# Designing a minibinder against a DUF4268 domain-containing protein

The target was a DUF4268 domain-containing protein from Coriobacteriales, and the sequence used may represent just one domain of it. Its binding site combined a set of strands bearing aromatic and charged side chains, neighbouring loops rich in basic residues, and an adjoining helical patch.

Target sequence: MTPVWRGFLASLSPSCSAAARGCEGGKRSFRDAQRTRLAYWTLYQEVAAKHPEFLEEFVPHKAATRLYSDLRLDSPAYHIALLINTQAGRTGIEFYVPSDKTIGHLAIANKELFEERLGLAAEPFDARKASGVRFYKDDHPIKDNEEAWPGYIEEQLAWALEMKKVLTEIGLTV

Starting binder, 65 residues: MTLDEYIDHFERWQWLMDDDADPLSLIDEFLIDNPDIDPELGRPFAKYLKAESREEQEAIIEKYQ

Predicted starting complex, target first:
């Protein structure tokens, strides 16, 4: 079948990306998600600023339109990231190791410790170069649900602090 | 940015987006969502995705170190 890409490619930014929904609808949908993510990460900056215990351990990344917000650790080999998915309505956190498979596999081998401490199911990943563990909280509507965002962010701050403790316990410099 | 790094960023992004569509069909969305990514690697990435063997894929990656 001639694929959806025909309509998608013809609608490149700032243009429509989905022929099935019409040009304007597809382009507006992507920009709506980008705006929502930027607003979420902007509020995250504001909430994090009220938590000295978090700021002692982390420097919040500046707001962007990404699905994630990175948190630097005291090693360039890996980092934590806070996660959102506006389409699926979920938040999350990950330990991300871009290339050192030994470190990523260590975290995967200890996934039950992370699960116990975060209260979330681990989703280990072992991609071509990157590896680590991801955790999601489902049933967290983000789009058109801004009243819930401060609570989501509070959860994420707590998850980041706990993840940092677990990383120390498995022997990583944080 | 190397093509190796580009591929890793794309794989992370697609997974986080929870979209299992053909990666080739998602390159434009990826660049929109990730404005810091080098757009000049989009065509090499497309060649990588269309490659018919592991040997060809590795050659493309090596070319864009």
């Amino acid at each position: 079948m001639t694929p959806v890409w025909r309509g998608f490619l013809a609608s490149l930014s700032p243009s429509c990306s989905a022929a099935a929904r019409g040009c304007e609808g597809g382009k507006r949908s992507f920009r709506d998600a980008q705006r929502t993510r930027l607003a979420y990460w902007t509020l995250y900056q504001e909430v994090a600023a009220k938590h000295p215990e978090f700021l002692e351990e982390f420097v919040p990344h500046k707001a962007a339109t990404r699905l994630y917000s990175d948190l630097r650790l005291d090693s360039p080999a890996y980092h934590i990231a806070l996660l959102i998915n506006t389409q699926a309505g979920r938040t999350g956190i990950e330990f991300y190791v871009p290339s050192d498979k030994t470190i990523g596999h260590l975290a995967i081998a200890n996934k039950e410790l992370f699960e116990e401490r975060l209260g979330l199911a681990a989703e280990p990943f072992d991609a071509r170069k990157a590896s680590g563990v991801r955790f999601y909280k489902d049933d967290h509507p983000i789009k058109d649900n801004e009243e819930a965002w401060p609570g989501y962010i509070e959860e994420q701050l707590a998850w980041a602090l706990e993840m940092k403790k677990v990383l120390t316990e498995i022997g990583l410099t944080v | 940015m190397t093509l190796d790094e580009y591929i890793d960023h794309f794989e992370r992004w697609q997974w986080l987006m929870d979209d299992d569509a053909d990666p080739l069909s998602l390159i434009d969305e990826f660049l929109i969502d990730n404005p810091d990514i080098d757009p000049e690697l989009g065509r090499p990435f497309a060649k990588y995705l269309k490659a018919e063997s592991r040997e060809e894929q590795e050659a493309i990656i090596e070319k864009y170190q």

All structures here were computed, and the effect of each substitution was inferred from a predicted interface rather than measured. Each round changed the incumbent, meaning the best design up to that point. Substitutions always refer to the binder.

At the start, binder helix 1 ran from the target's R128–K129 loop across its strands. Helix 2 met target F30, Q34 and R37, and binder D36, in the following loop, paired with target R66.

## Helix 3 and the contact face of helix 1

Round 1 tested L49A in helix 3, where the leucine had no steady contact with the target. The substitution was predicted to impair binding severely, and the variant could not be placed with confidence. Lost contacts cannot explain this, although the leucine may have supported the binder's own fold.

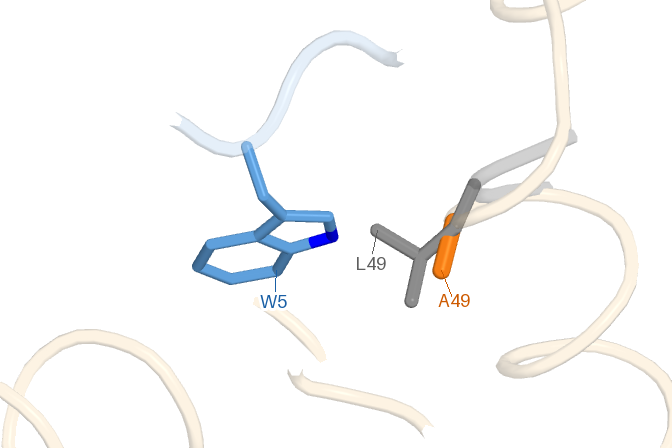
L49A with target W5, showing the old side chain in gray, the new one in orange and target residues in blue. In every panel, a dashed line is a polar contact in that particular model; the text goes by what most predictions agree on, which may be fewer bonds.

Round 2 made E11V in helix 1, replacing a glutamate that only grazed target A127 and R128. Binding was predicted to suffer, and no reliable pose emerged. Valine is a poor helix former and lacks the negative charge that would complement this basic loop, either of which could have mattered.

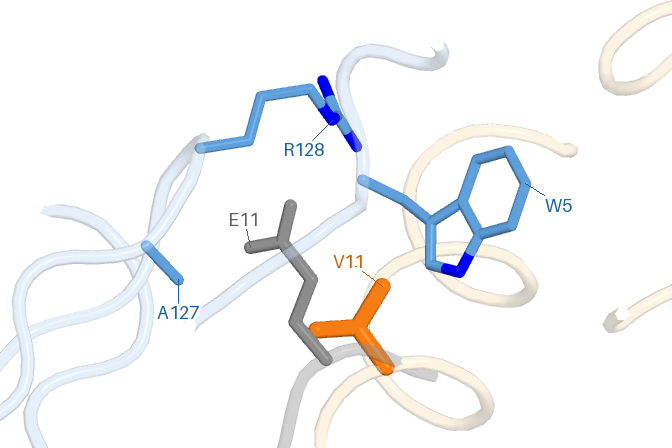
E11V with target W5, A127 and R128.

Round 3 combined D4N+W15F+S25A. In helix 1, D4 had formed salt bridges with target R128 and K129 and a backbone hydrogen bond with R128, while W15 lay against target E123, R134 and Y136. S25, in helix 2, had no stable partner. The set was predicted to impair binding greatly and left the pose uncertain. Neutralizing D4 and shrinking the ring at position 15 were both plausible causes.

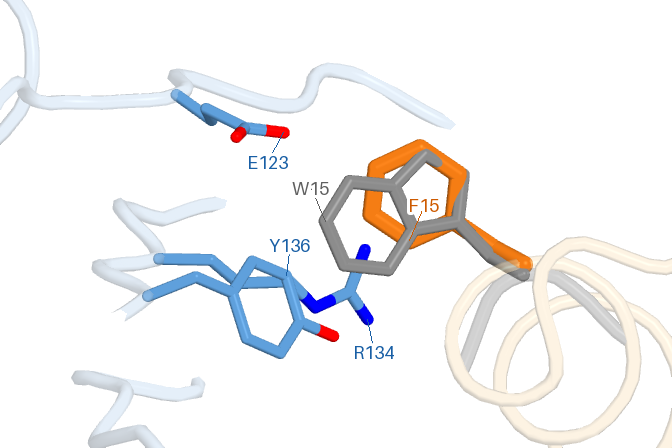
W15F, overlaid on the incumbent's pose, with target E123, R134 and Y136.

In round 4, D8E+E11L changed the same face of helix 1. D8 had paired with target R128 and rested on K129, and E11 lightly brushed that loop. Together they were predicted to impair binding, with no dependable placement. Glutamate might have held the charge at position 8 too far out, or leucine might have repeated valine's problem of putting a nonpolar group beside a charged loop.

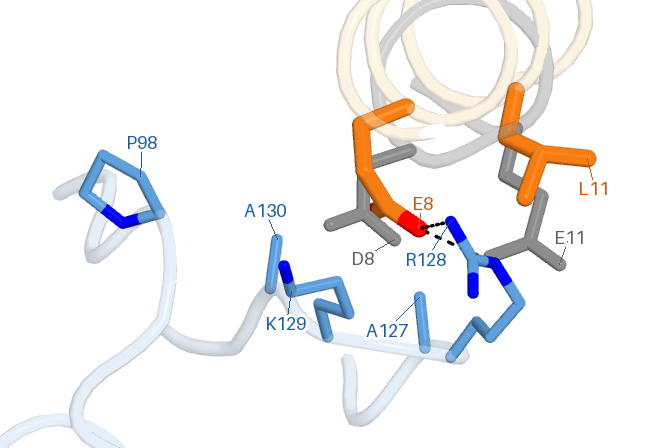
D8E+E11L with target A127, R128 and K129.

Round 5 tried E11H+R12L+Y48M. R12 had packed against target Y68 and Y96 and formed salt bridges with D70 and E94, despite the like charge of target R134 nearby. E11 and helix 3's Y48 only skimmed the target's R128 loop. Predicted binding was essentially unchanged, and the incumbent stayed. The binder adopted a different pose, with H11 on target P98, binder L12 on target P76 and M48 making no lasting contact. The tie therefore did not show that the original pose could do without its arginine.

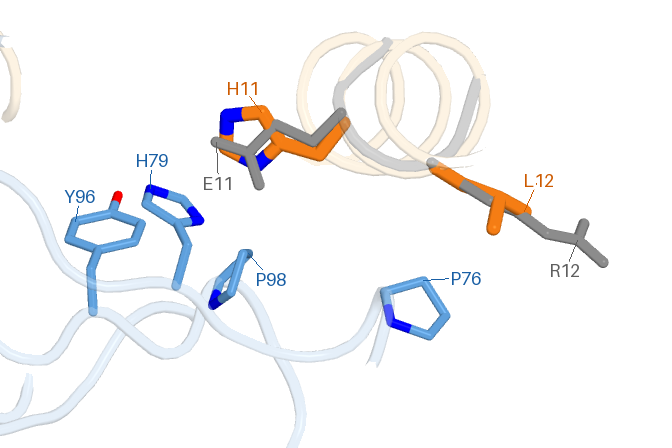
R12L and E11H with target P76, H79, Y96 and P98, the old binder overlaid on the new pose.

## Helix 2 and the target's helical patch

Round 6 introduced W13I+E29L+I61E. E29 of helix 2 had rested on target F30. W13 of helix 1 had marginal contact with target L67, as did I61 of helix 4 with target R128. The prediction was a large impairment of binding, without a trustworthy pose. Losing the acid at position 29 may have contributed, but so might removing a large aromatic or placing a charge where an isoleucine had been.

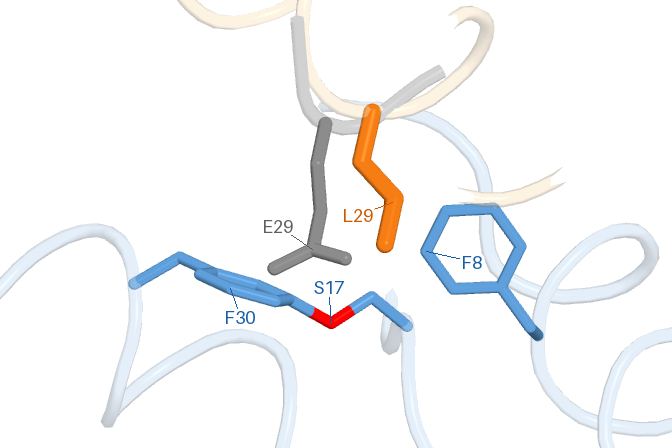
E29L, overlaid on the incumbent's pose, with target F8, S17 and F30.

D28A, in round 7, removed a helix 2 carboxylate that had no consistent target partner. This single substitution was predicted to impair binding sharply, and the complex was no longer confidently modelled. The contacts offered no explanation, though the aspartate may have contributed to the binder's structure or overall charge.

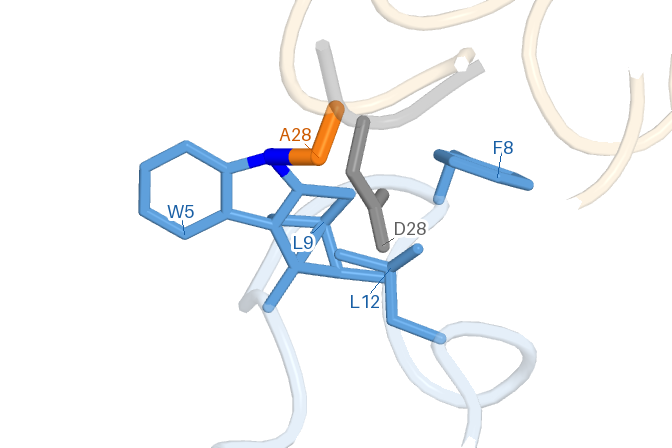
D28A with target W5, F8, L9 and L12.

Round 8 paired S25Y+E29Q in helix 2, where S25 had made no steady contact and E29 had touched target F30. The pair was predicted to impair binding and gave no convincing pose. Glutamine keeps glutamate's length but drops its charge, so the charge may have mattered. The bulky tyrosine was an equally possible cause.

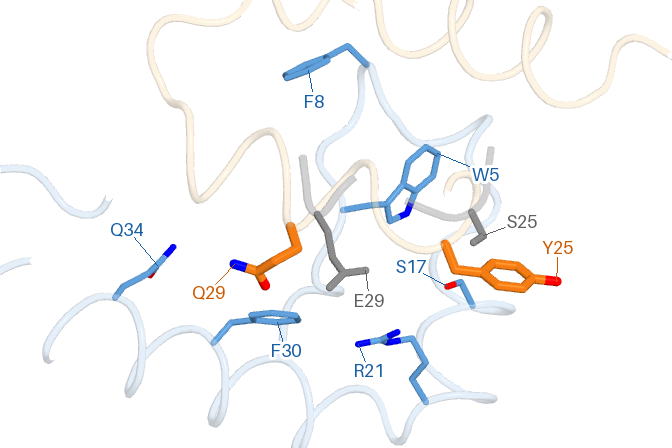
S25Y+E29Q with target F30, Q34 and nearby residues.

## Helix 1, the following loop and the target's strands

Round 9 made I7V+L16F+L26I. I7 had leaned on target R128. L16 sat among target L67, Y68 and L83, with a backbone hydrogen bond to N85, and helix 2's L26 had no regular contact. These substitutions were predicted to impair binding, leaving the binder's position unresolved. A rigid phenyl ring may have fitted poorly in the leucine's hydrophobic niche, but it was never tested alone.

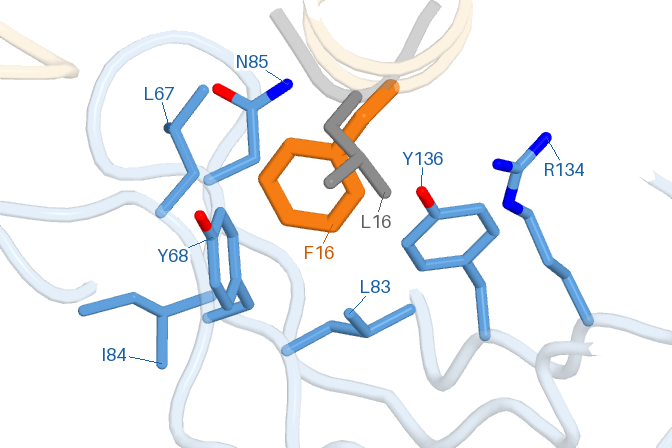
L16F, overlaid on the incumbent's pose, with target L67, Y68, L83 and N85.

Round 10 tested I7P+D18Q, changing the isoleucine against target R128 and a loop aspartate that just reached target N85 and R90. Predicted binding was impaired, with no secure pose. Proline could have distorted helix 1 between D4 and D8, while glutamine removed a negative charge near target R90.

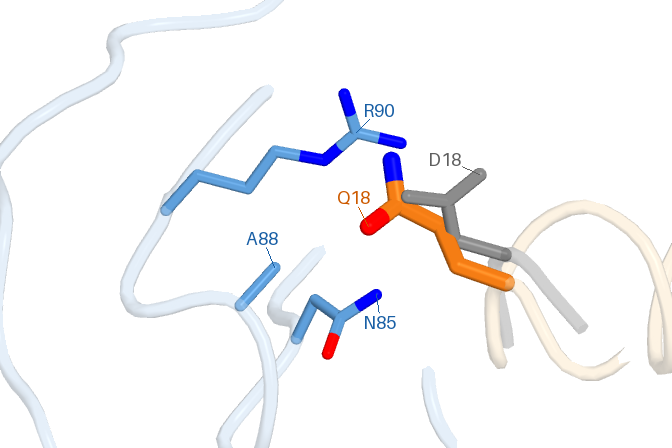
D18Q with target N85, A88 and R90.

Round 11 brought W15H+D18G+A21S. W15 had covered target E123, R134 and Y136, D18 lay at the fringe of target N85 and R90, and A21 in the same loop had no steady partner. The combination was predicted to leave binding about the same and was not kept.

H15 packed against target R134 and hydrogen-bonded to it, while G18 and S21 made no stable contacts. The pose shifted, so that D8 gained a salt bridge to target K129, and E11 reached target A127 and the backbone of R128. L16, however, lost target L67. These gains and losses may have cancelled, and neither W15 nor D18 appeared indispensable.

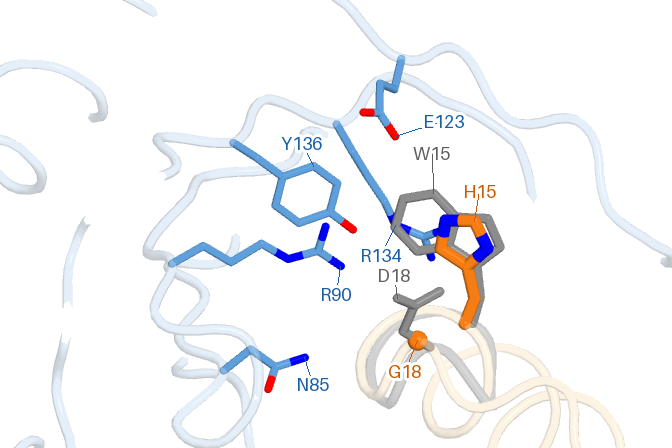
W15H and D18G with target N85, R90, E123, R134 and Y136.

Round 12 tested R12G alone, removing the side chain that lay on target Y68 and Y96 and paired with D70 and E94. It was predicted to impair binding, and no confident pose remained. Arginine probably suited this spot because it can both lie against aromatic rings and balance acids. Glycine does neither and also loosens helices. The earlier leucine variant had held level only in another pose.

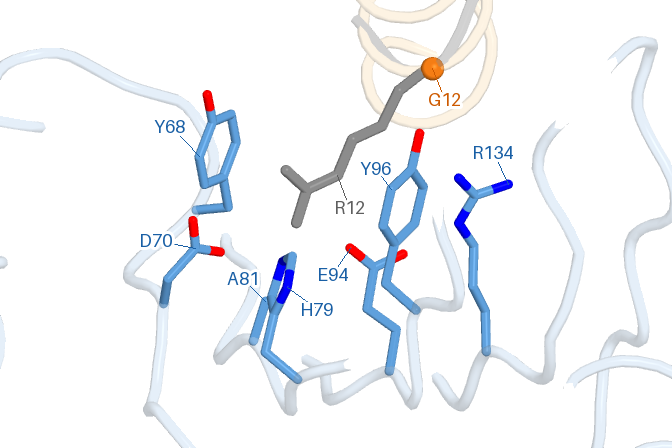
R12G, overlaid on the incumbent's pose, with target Y68, D70, E94, Y96 and R134.

In round 13, W15M+L24V replaced the tryptophan on target E123, R134 and Y136, along with a helix 2 leucine that had no steady contact. The pair was predicted to improve binding and became the incumbent.

M15 kept target R134 and reached target L12, F125 and A127, while V24 still made no lasting contact. The pose shifted, giving D8 and E11 the same new loop contacts as in round 11, this time with L16 still on target L67. A slimmer, flexible side chain may have let helix 1 settle more closely, although a contribution from V24 could not be excluded.

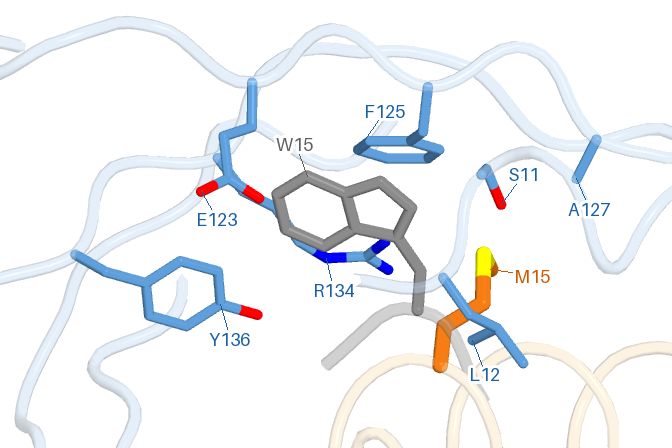
W15M with target L12, E123, F125, A127, R134 and Y136.

Round 14 made D20L at a loop position with no regular target partner. It was predicted to have little effect on binding and was set aside. The new leucine did touch target L12, but this peripheral hydrophobic contact apparently added little.

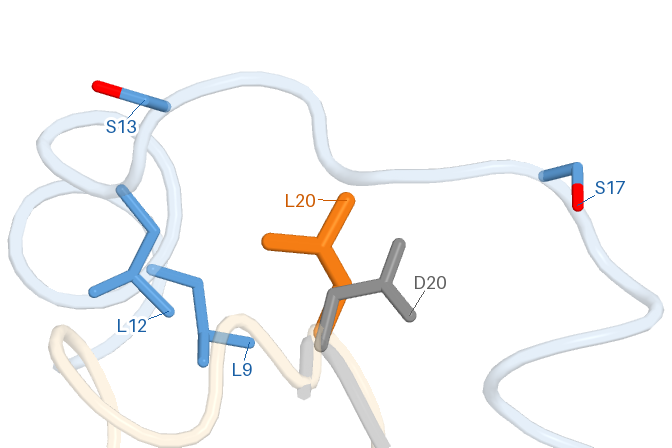
D20L with target L9, L12, S13 and S17.

## The interface acids and the binder's periphery

Round 15 neutralized two aspartates with D4N+D33N. D4 had paired with target R128 and K129, and D33 in helix 2 had a hydrogen bond to target Q34 and a salt bridge to R37. A large impairment of binding was predicted, and the binder could not be reliably positioned. Asparagine has nearly the same shape as aspartate, which pointed to lost charge as the cause. Both variants containing D4N fared very poorly, but neither isolated it.

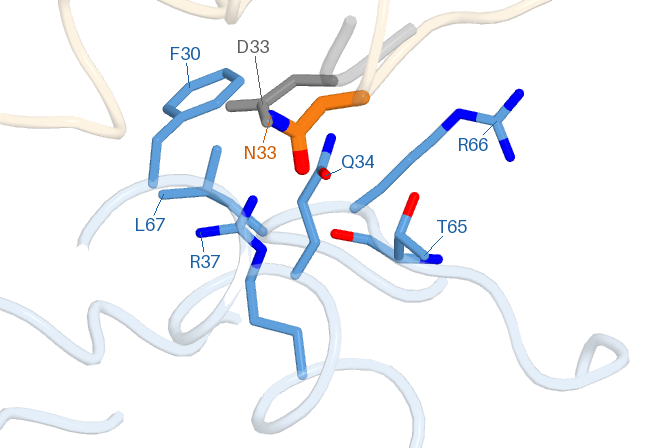
D33N, overlaid on the incumbent's pose, with target F30, Q34, R37 and R66.

Round 16 tested E29D, shortening the helix 2 side chain on target F30 by one methylene. This was predicted to improve binding greatly, and the variant took over as the incumbent. D29 stayed against target F30, W13 now packed on that ring too, and D33 gained a backbone hydrogen bond with target Q34. The shorter acid probably let the binder close in around F30. Unlike the leucine and glutamine tried here earlier, it also preserved the charge.

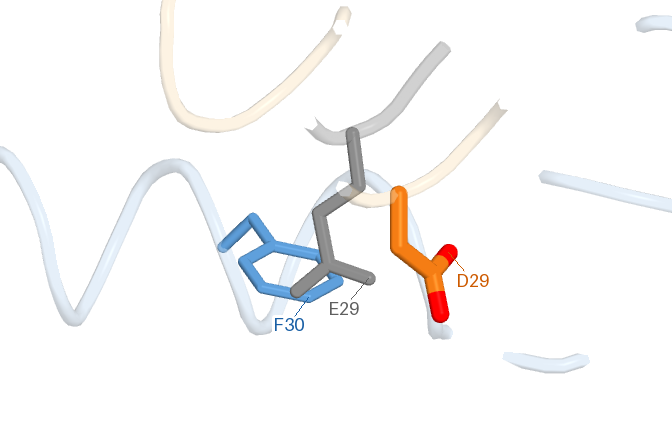
E29D with target F30.

Round 17 made K50R in helix 3, where the lysine had no consistent target contact. Predicted binding hardly moved, so the incumbent was retained. The arginine found no partner either, as might be expected of a like-charged swap away from the site.

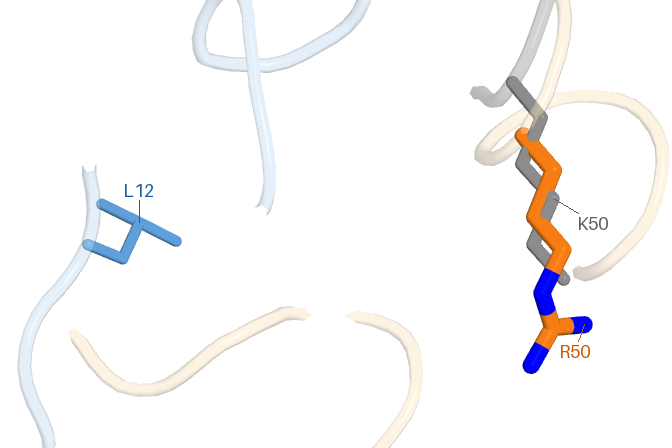
K50R with target L12.

Round 18 combined L31I+K50R+E52K, in helix 2, helix 3 and the next loop respectively. None of the old residues had steady contact with the target. The set was predicted to improve binding and became the incumbent. The new residues formed no steady contacts either, leaving the gain unexplained by the interface. Since K50R alone had been neutral, L31I, E52K or the combination presumably acted through the binder's own packing or charge.

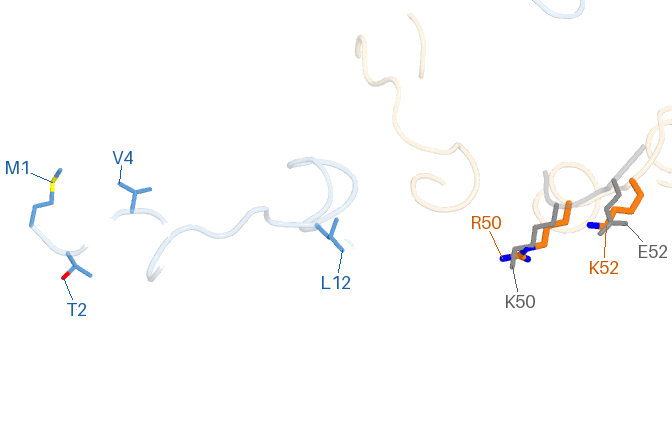
E52K and K50R with target M1, T2, V4 and L12.

## The resulting interface

The best design overall carried W15M+L24V+E29D+L31I+K50R+E52K. It was predicted to bind far better than the starting design, and its interface was modelled with confidence.

Final binder sequence: MTLDEYIDHFERWQMLMDDDADPVSLIDDFIIDNPDIDPELGRPFAKYLRAKSREEQEAIIEKYQ

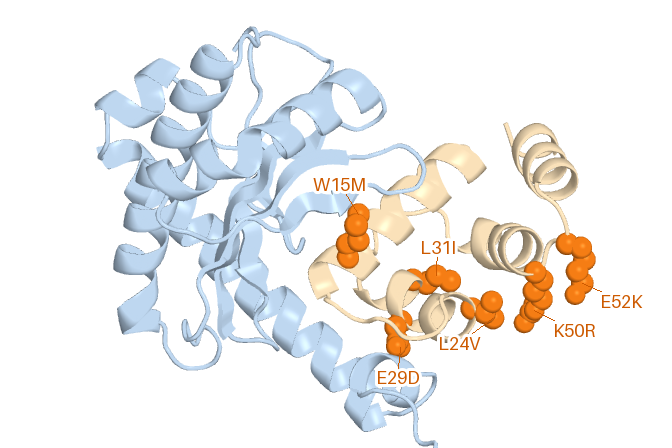
The whole final complex, with the target in pale blue, the binder in pale orange and side chains that differ from the start as orange spheres.

## What the target wanted from a binder

The predictions favored acids facing the target's basic residues. Binder D4 and D8 paired with target R128 and K129, with I7 and E11 resting on the same loop. Binder D33 paired with target R37, D36 with R66, and D18, which seemed less essential, with R90.

Over the strands, they favored arginine at position 12 for target Y68, Y96, D70 and E94. The best design had a flexible methionine at position 15 against target F125, A127 and R134, and leucine at position 16 against target L67, Y68 and L83. Around target F30, the clearest preference was for a short acid at position 29, with binder W13, M17, I32 and D33 completing the packing.

The predictions argued against neutralizing the D4 and D33 pair, putting valine at position 11 or glycine at position 12, and trimming D28 or L49 to alanine, even though those last two made no steady target contact. Proline at position 7, phenylalanine at position 15 or 16, and uncharged residues at position 29 were also suspect, but each was tested only alongside other substitutions.